The surface that the binder covered was a patch of strands and loops on a Rieske domain-containing protein from Bacteroidota. Proline, isoleucine, leucine and valine made it largely nonpolar, with aspartates, serines and a threonine offering polar partners. Every structure and binding effect described here was predicted by calculation, and none was measured.

Target sequence: MHMGLFFNHIKRIAFFSLFILFIQGCSKEDRHPVPLVPVEFRINTEFQYIELNSIGGWVNVYGGFGGIVIYRMSVDEFTAFDRACPVHPYDQEARLVVEDPPIARCNVCESTYLLLDGSPVSGPARHPLRQYRTVYSEPYLFVTNY

Starting binder, a 65-residue minibinder: MIRKLLKILIYLYFKKKVTKNEIKEIYKEYEKIKGKDKKKRLEFYKKILKKNKIAAKYIKKVLLQ

In silico complex, binder last:
Amino acid sequence: MHMGLFFNHIKRIAFFSLFILFIQGCSKEDRHPVPLVPVEFRINTEFQYIELNSIGGWVNVYGGFGGIVIYRMSVDEFTAFDRACPVHPYDQEARLVVEDPPIARCNVCESTYLLLDGSPVSGPARHPLRQYRTVYSEPYLFVTNY
Amino acid sequence: MIRKLLKILIYLYFKKKVTKNEIKEIYKEYEKIKGKDKKKRLEFYKKILKKNKIAAKYIKKVLLQ
């Protein structure tokens, strides 16, 4: 029995297996509990949504899976998140409310999230909010999921 | 009280005196004592003082009013 040929086959199998594991571990497949839907729009932060003129201001807009909340972090930085709660995204009664910015709260399970980055703060939440990409070119804010 | 507290924490965040994780931890501790008496608010203040003396300095008035 040629041990050299057997070892060469094992090396090739091990290399393939390692490469397959890295590919699966680096998958870009969307596993977020809130479904991905098309989002692409532009808003005027000066005239259309005056709440966004102020740092710390926020608005709810239509779009995304469960609506979108937009928050102004600084003079040139915004965040945008789907209003569907990641704990139970298909419960149409469960939407984020902003009573005390920058905290958003699910009105059903009481999970809380930070509007600075969408991360969970308290309650049953385990996933961050579904975040949309924002690009600001004063006075326009572009919100996309690409 | 919570709105004033959060406004202070956001101000300090922009000044790089508190982190996002500190904001989350302070908010979680506040949730445990909201609606409680002054003794509980003092205990909360002391916890913040151990973690971040600058944040504690700014929130003291809000908590002890």

The binder met the target with two helices. On helix 1, R3 made a salt bridge with target D100 and a hydrogen bond to the backbone of E99, while L6, I10, Y13 and F14 lay across target D100, P102, I103, L116 and M73. On helix 2, K20 made a salt bridge with target D117 and rested on L114 and L116, and binder K24, Y27, K28 and E31 extended the interface toward target V121 and S122. Each step was compared with the best design so far, called the reference, which at first was the starting binder.

Step 1 was L6→A, at a helix 1 leucine that sat against target D100, P102 and I103. The predicted effect was strongly negative. The variant could not be placed on the target with confidence, probably because a methyl group was too small to cover the surface that leucine had buried.

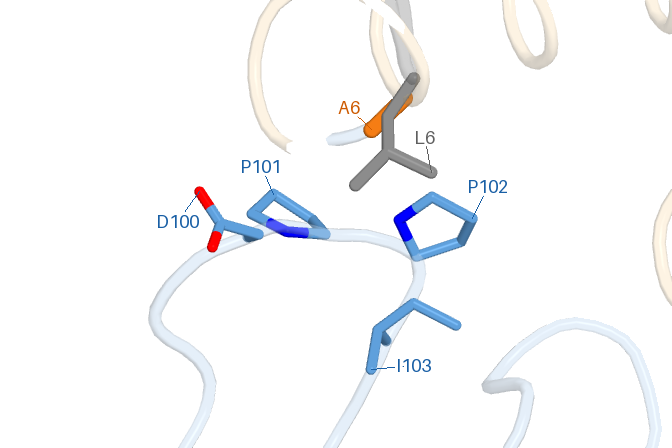
Binder L6→A beside target D100, P101, P102 and I103, with the old side chain in gray, the new one in orange and target residues in blue. Only one of the repeated predictions is pictured each time, with dashes for its possible hydrogen bonds; the text goes by what most predictions agree on, which may be fewer bonds.

Step 2, Y27→L, replaced the helix 2 tyrosine that rested on target I103 and T112. The calculation heavily disfavored it, and no reliable binding arrangement emerged. Nonpolar character alone was apparently insufficient here, as leucine lacks the reach and flat face of the ring.

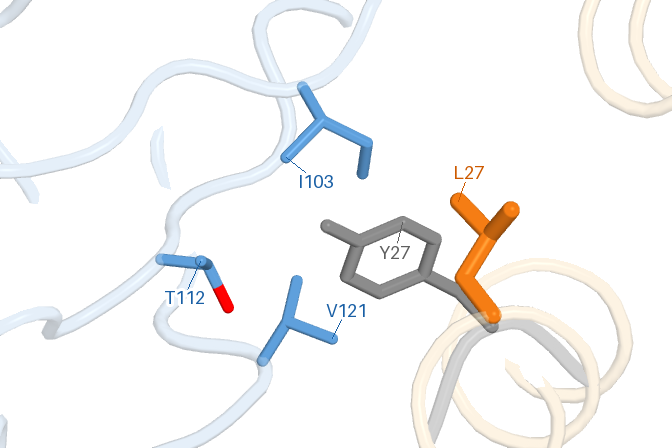
Y27→L laid onto the reference pose, with target I103, T112 and V121.

In step 3, Y27→G removed the same side chain from target I103 and T112 altogether. The predicted effect was large and negative, and the binder's position became uncertain. Glycine would both vacate the ring's space and make the helix more flexible, and either could have contributed.

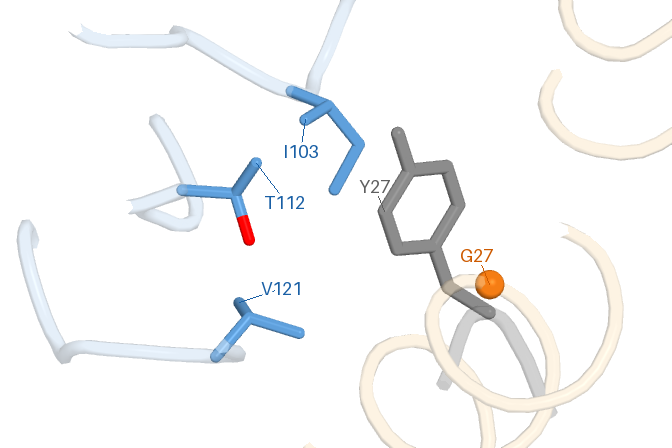
Y27→G overlaid on the reference pose, near target I103, T112 and V121.

Step 4 made E31→G one turn further along helix 2, where the glutamate formed a hydrogen bond with target S122. This was disfavored by the calculation, though less severely than the earlier substitutions. No dependable model of the complex resulted, so the cost could have come from the missing hydrogen bond or from a looser helix.

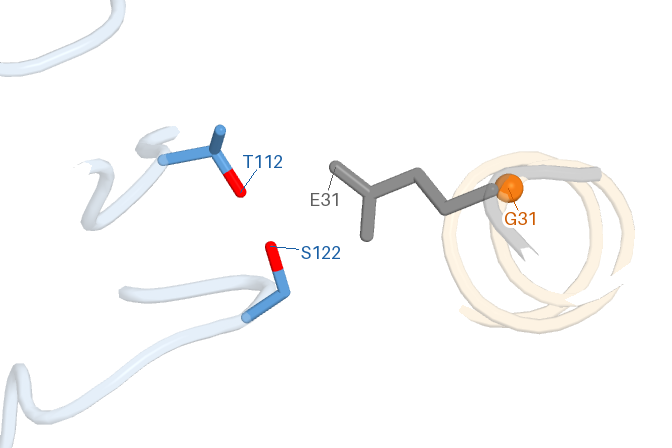
E31→G with target T112 and S122.

Step 5 tried L6→K at the leucine lying on target D100, P102 and I103. The calculation came out strongly against it and left the binding geometry unresolved. Although lysine could in principle pair with target D100, its charge probably suited the neighboring proline and isoleucine poorly.

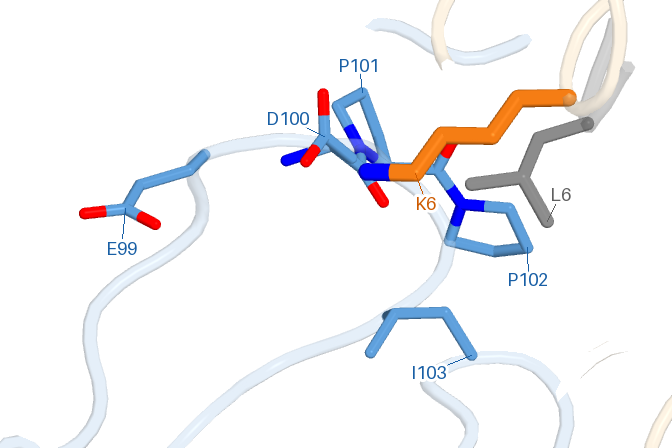
L6→K laid onto the reference pose, beside target E99 through I103.

Step 6, E31→D, shortened the acidic side chain that reached target S122. The predicted effect was about neutral, and the reference kept its glutamate. D31 made no lasting contact with the target, and binder Y27 lost its contact with target T112. The hydrogen bond therefore seemed dispensable, which made helix flexibility the likelier explanation for the glycine result.

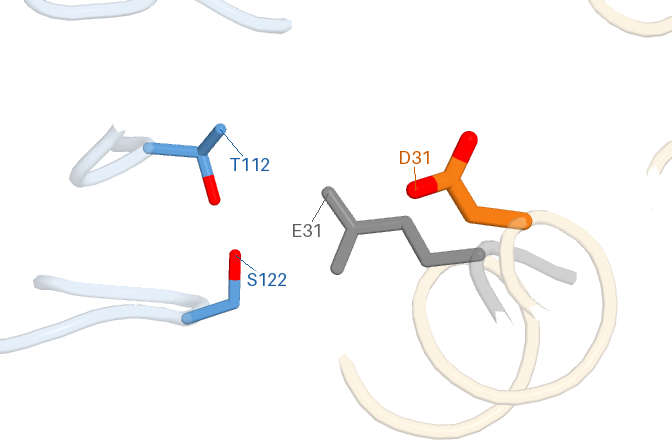
E31→D with target T112 and S122.

Step 7 introduced K24→W in helix 2, where the lysine lay along target L114 and V121 and donated a hydrogen bond to S119. It was strongly disfavored by the calculation, with no trustworthy placement of the binder. Lysine offered a slender nonpolar stem and a polar tip, and a rigid indole was probably too bulky for the same space.

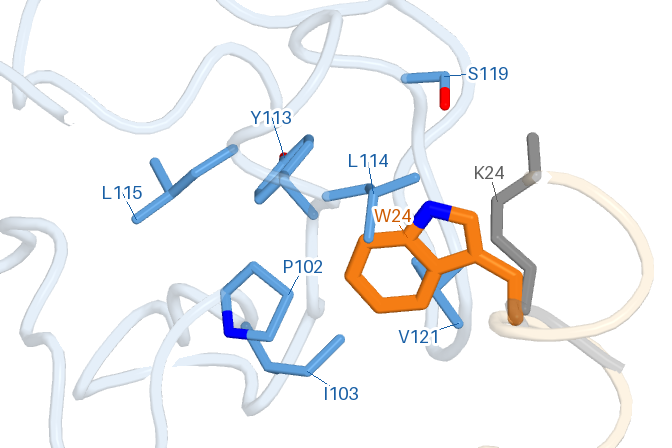
K24→W overlaid on the reference pose, among target residues including L114, S119 and V121.

Step 8 was I2→L, at the start of helix 1, where isoleucine only grazed target D100. The calculation was essentially indifferent, and the substitution was not kept. Leucine did settle against D100, but this extra contact at the rim apparently added little.

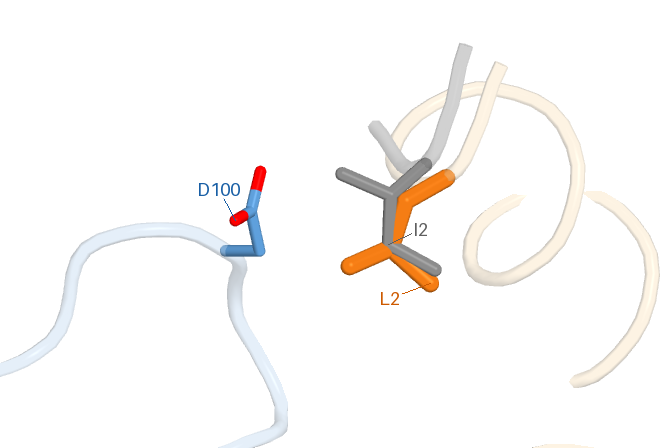
I2→L next to target D100.

In step 9, I23→V trimmed a helix 2 residue that made only glancing contact with target L114 and L116. The predicted effect was sharply negative, and the complex was no longer well defined. Such faint contacts did not explain so large a loss. The isoleucine may have helped to hold the binder's helices in position.

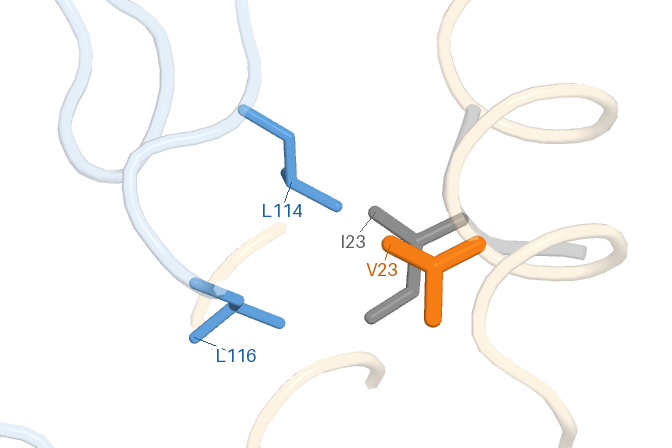
I23→V near target L114 and L116.

Step 10, K28→Y, changed a helix 2 lysine that leaned on target V121. The calculation disfavored it and gave no assured position for the binder. A flexible, charged chain may have fitted this edge of the site more easily than a rigid ring.

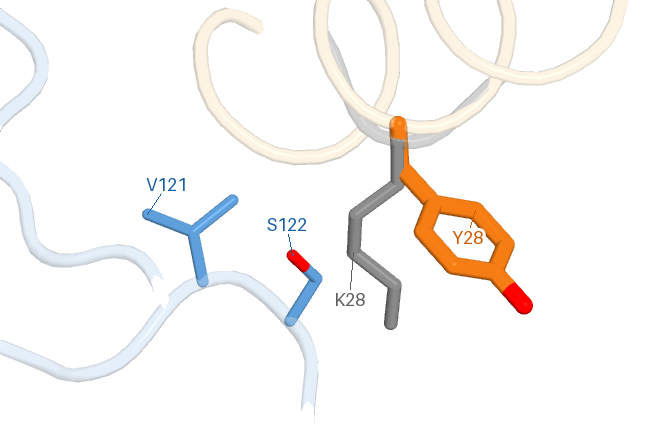
K28→Y with target V121 and S122.

Step 11 made I10→M in helix 1, where isoleucine touched target P102 and L116. The predicted effect was positive, and the variant became the reference. Methionine had the same partners, so the gain probably came from fit, with its longer, unbranched chain adapting to the two nonpolar residues. Methionine also tends to suit a helix better than isoleucine does.

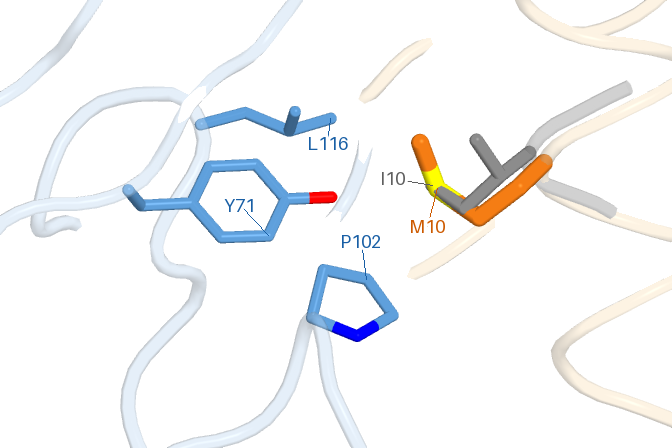
I10→M with target Y71, P102 and L116.

Step 12 combined L6→Y, Y27→H and E31→P. In the reference, L6 touched target D100, P102 and I103, binder Y27 touched target I103, T112 and now V121, and binder E31 was hydrogen bonded to target S122. Together the substitutions were heavily disfavored by the calculation. Y6 and H27 kept their predecessors' partners, and H27 added a hydrogen bond to target T112, but P31 had no stable contact and binder K20 stopped packing against target D117. Proline may have distorted helix 2, or either ring may have fitted poorly, and the loss could not be assigned to any one substitution.

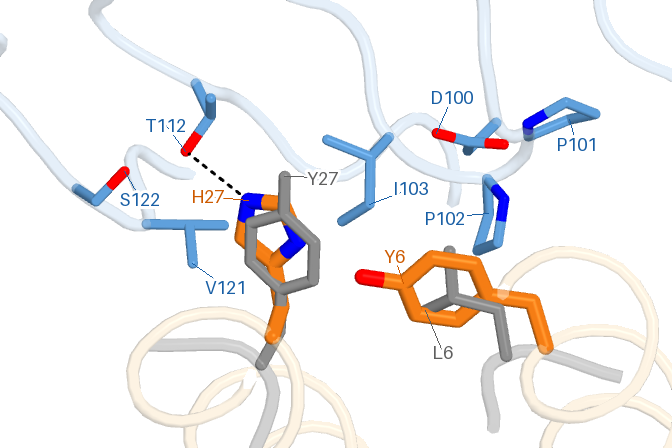
L6→Y and Y27→H with target residues including D100, P102, I103, T112 and V121.

Step 13 tried I23→M at the isoleucine that brushed target L114 and L116. Its predicted effect was negative, so I23 stayed. Methionine made a firmer contact with target L116, to no net benefit. With both a shorter and a longer side chain faring worse, the position seemed to depend on the particular shape of isoleucine.

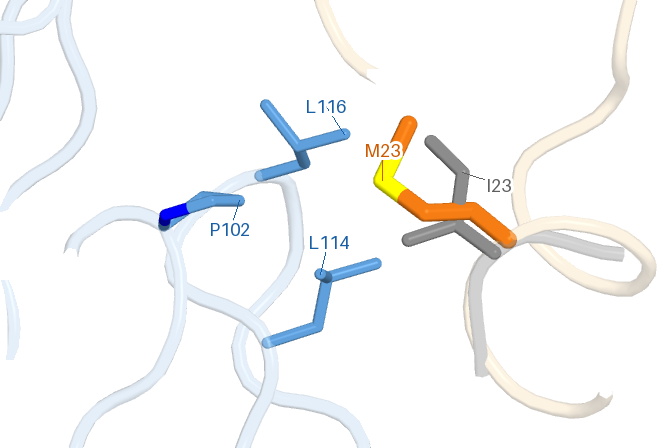
I23→M with target P102, L114 and L116.

Step 14, K15→E, reversed the charge of a helix 1 residue that had no consistent contact with the target. The calculation favored it, and E15 joined M10 in the reference. Glutamate made no consistent contact either, so the interface offered no direct explanation. In so lysine-rich a binder, an acidic residue may have eased repulsion among positive charges.

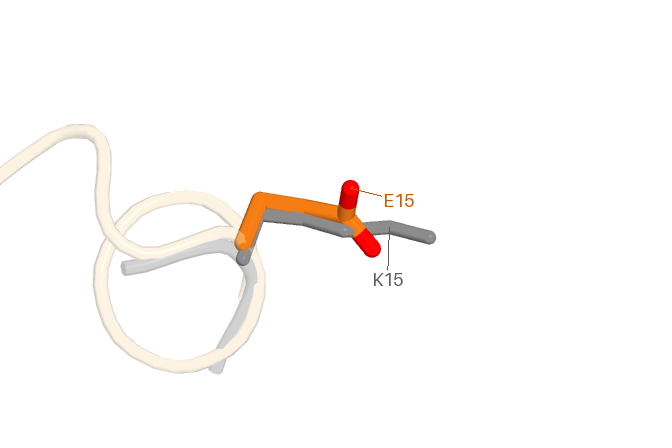
K15→E, with no target residue close enough to be drawn.

Step 15 put F14→R in the adjacent position, where phenylalanine rested on target M73. The predicted effect was positive, and R14 was carried forward. Arginine lay against target I55 and S74 instead. No salt bridge appeared, so the likely advantage was a long, flexible chain that could reach a different patch while keeping its charged end in water.

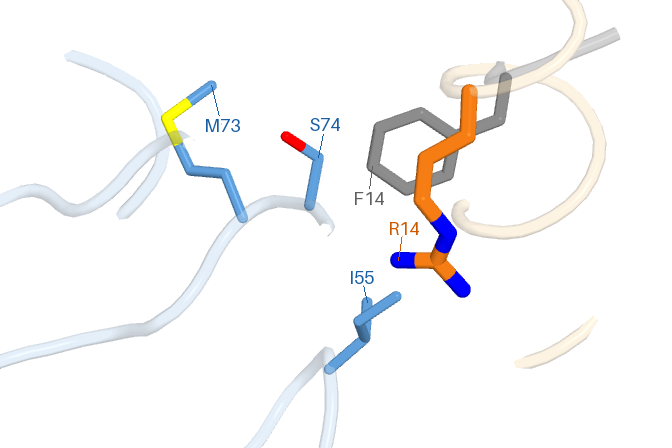
F14→R with target I55, M73 and S74.

Step 16 brought together M1→D at the binder's N-terminus, I2→L in helix 1 and F44→L in helix 3. Of the old residues, I2 lightly touched target D100 and the others had no regular contact. The set was favored by the calculation, and all three entered the reference. L2 sat against target D100, while D1 and L44 stayed out of the interface. Since I2→L alone had been neutral in an earlier background, the gain may have involved the other substitutions or their combination. Aspartate can stabilize the start of a helix, but that contribution was not isolated.

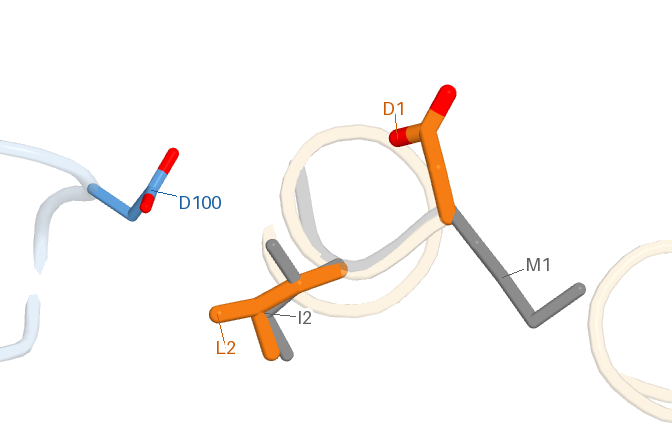
I2→L and M1→D near target D100.

Step 17, L2→F, enlarged the leucine now resting on target D100. The predicted effect was strongly negative, and L2 was retained. Phenylalanine found no stable contact, and on the other helix K28 lost its contact with target S122 while binder E31 regained a hydrogen bond to that serine. These distant changes suggested that the ring had shifted how the whole binder sat.

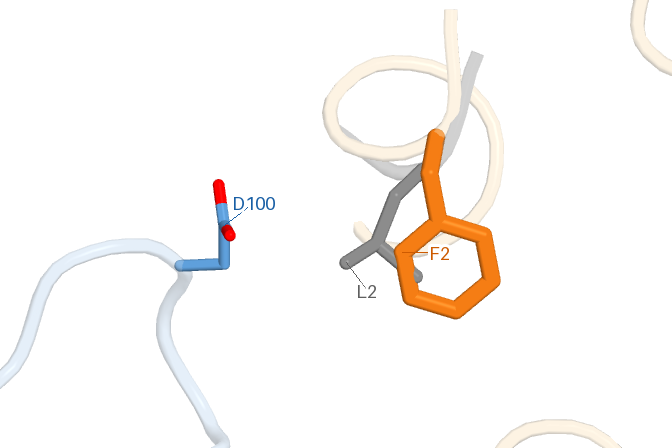
L2→F beside target D100.

Step 18 combined L2→A, R14→M and Y27→E. The leucine had touched target D100, the arginine target I55, and the tyrosine target I103, T112 and V121. The calculation strongly disfavored the combination and could not settle on a bound arrangement. Putting a carboxylate on a largely nonpolar patch was a plausible cause, in line with the earlier losses at position 27, although the other substitutions could also have contributed.

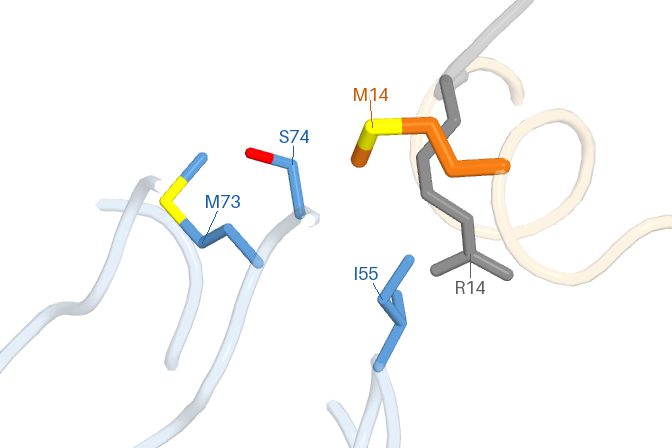
R14→M with target I55, M73 and S74.

The best design overall was the reference from step 16, carrying M1→D, I2→L, I10→M, F14→R, K15→E and F44→L. The calculation favored it over the starting binder by a wide margin, and its interface was modelled with confidence.

Final sequence: DLRKLLKILMYLYREKKVTKNEIKEIYKEYEKIKGKDKKKRLELYKKILKKNKIAAKYIKKVLLQ

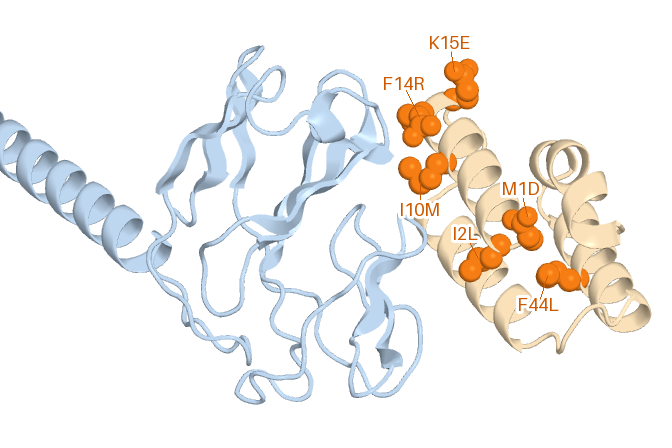
The whole final complex, with the target in pale blue, the binder in pale orange and side chains that differ from the start as orange spheres.

The predictions favored a binder whose two contacting helices covered the target's nonpolar residues with closely fitted side chains. On helix 1, that meant leucine at 6 against target D100, P102 and I103, methionine at 10 against target P102 and L116, and arginine at 14 reaching target I55. Position 2, beside target D100, accepted leucine or isoleucine. On helix 2, the preferred residues were tyrosine at 27 over target I103, T112 and V121, isoleucine at 23, and slender lysines at 24 and 28 along target V121. Binder Y13 on target L116 and the salt bridge from binder K20 to target D117 were present at both start and finish, although neither was tested by substitution.

The calculation disfavored a small or charged residue at 6, loss of the ring at 27, aromatic bulk at 2, 24 or 28, and valine or methionine at 23. Position 31 seemed not to need its hydrogen bond, but glycine was disfavored there and proline remained suspect. The predicted gains came from refining the fit at 10 and from changes at the rim or away from the interface, including an acidic residue at 15, with L6, I23, K24 and Y27 left in place.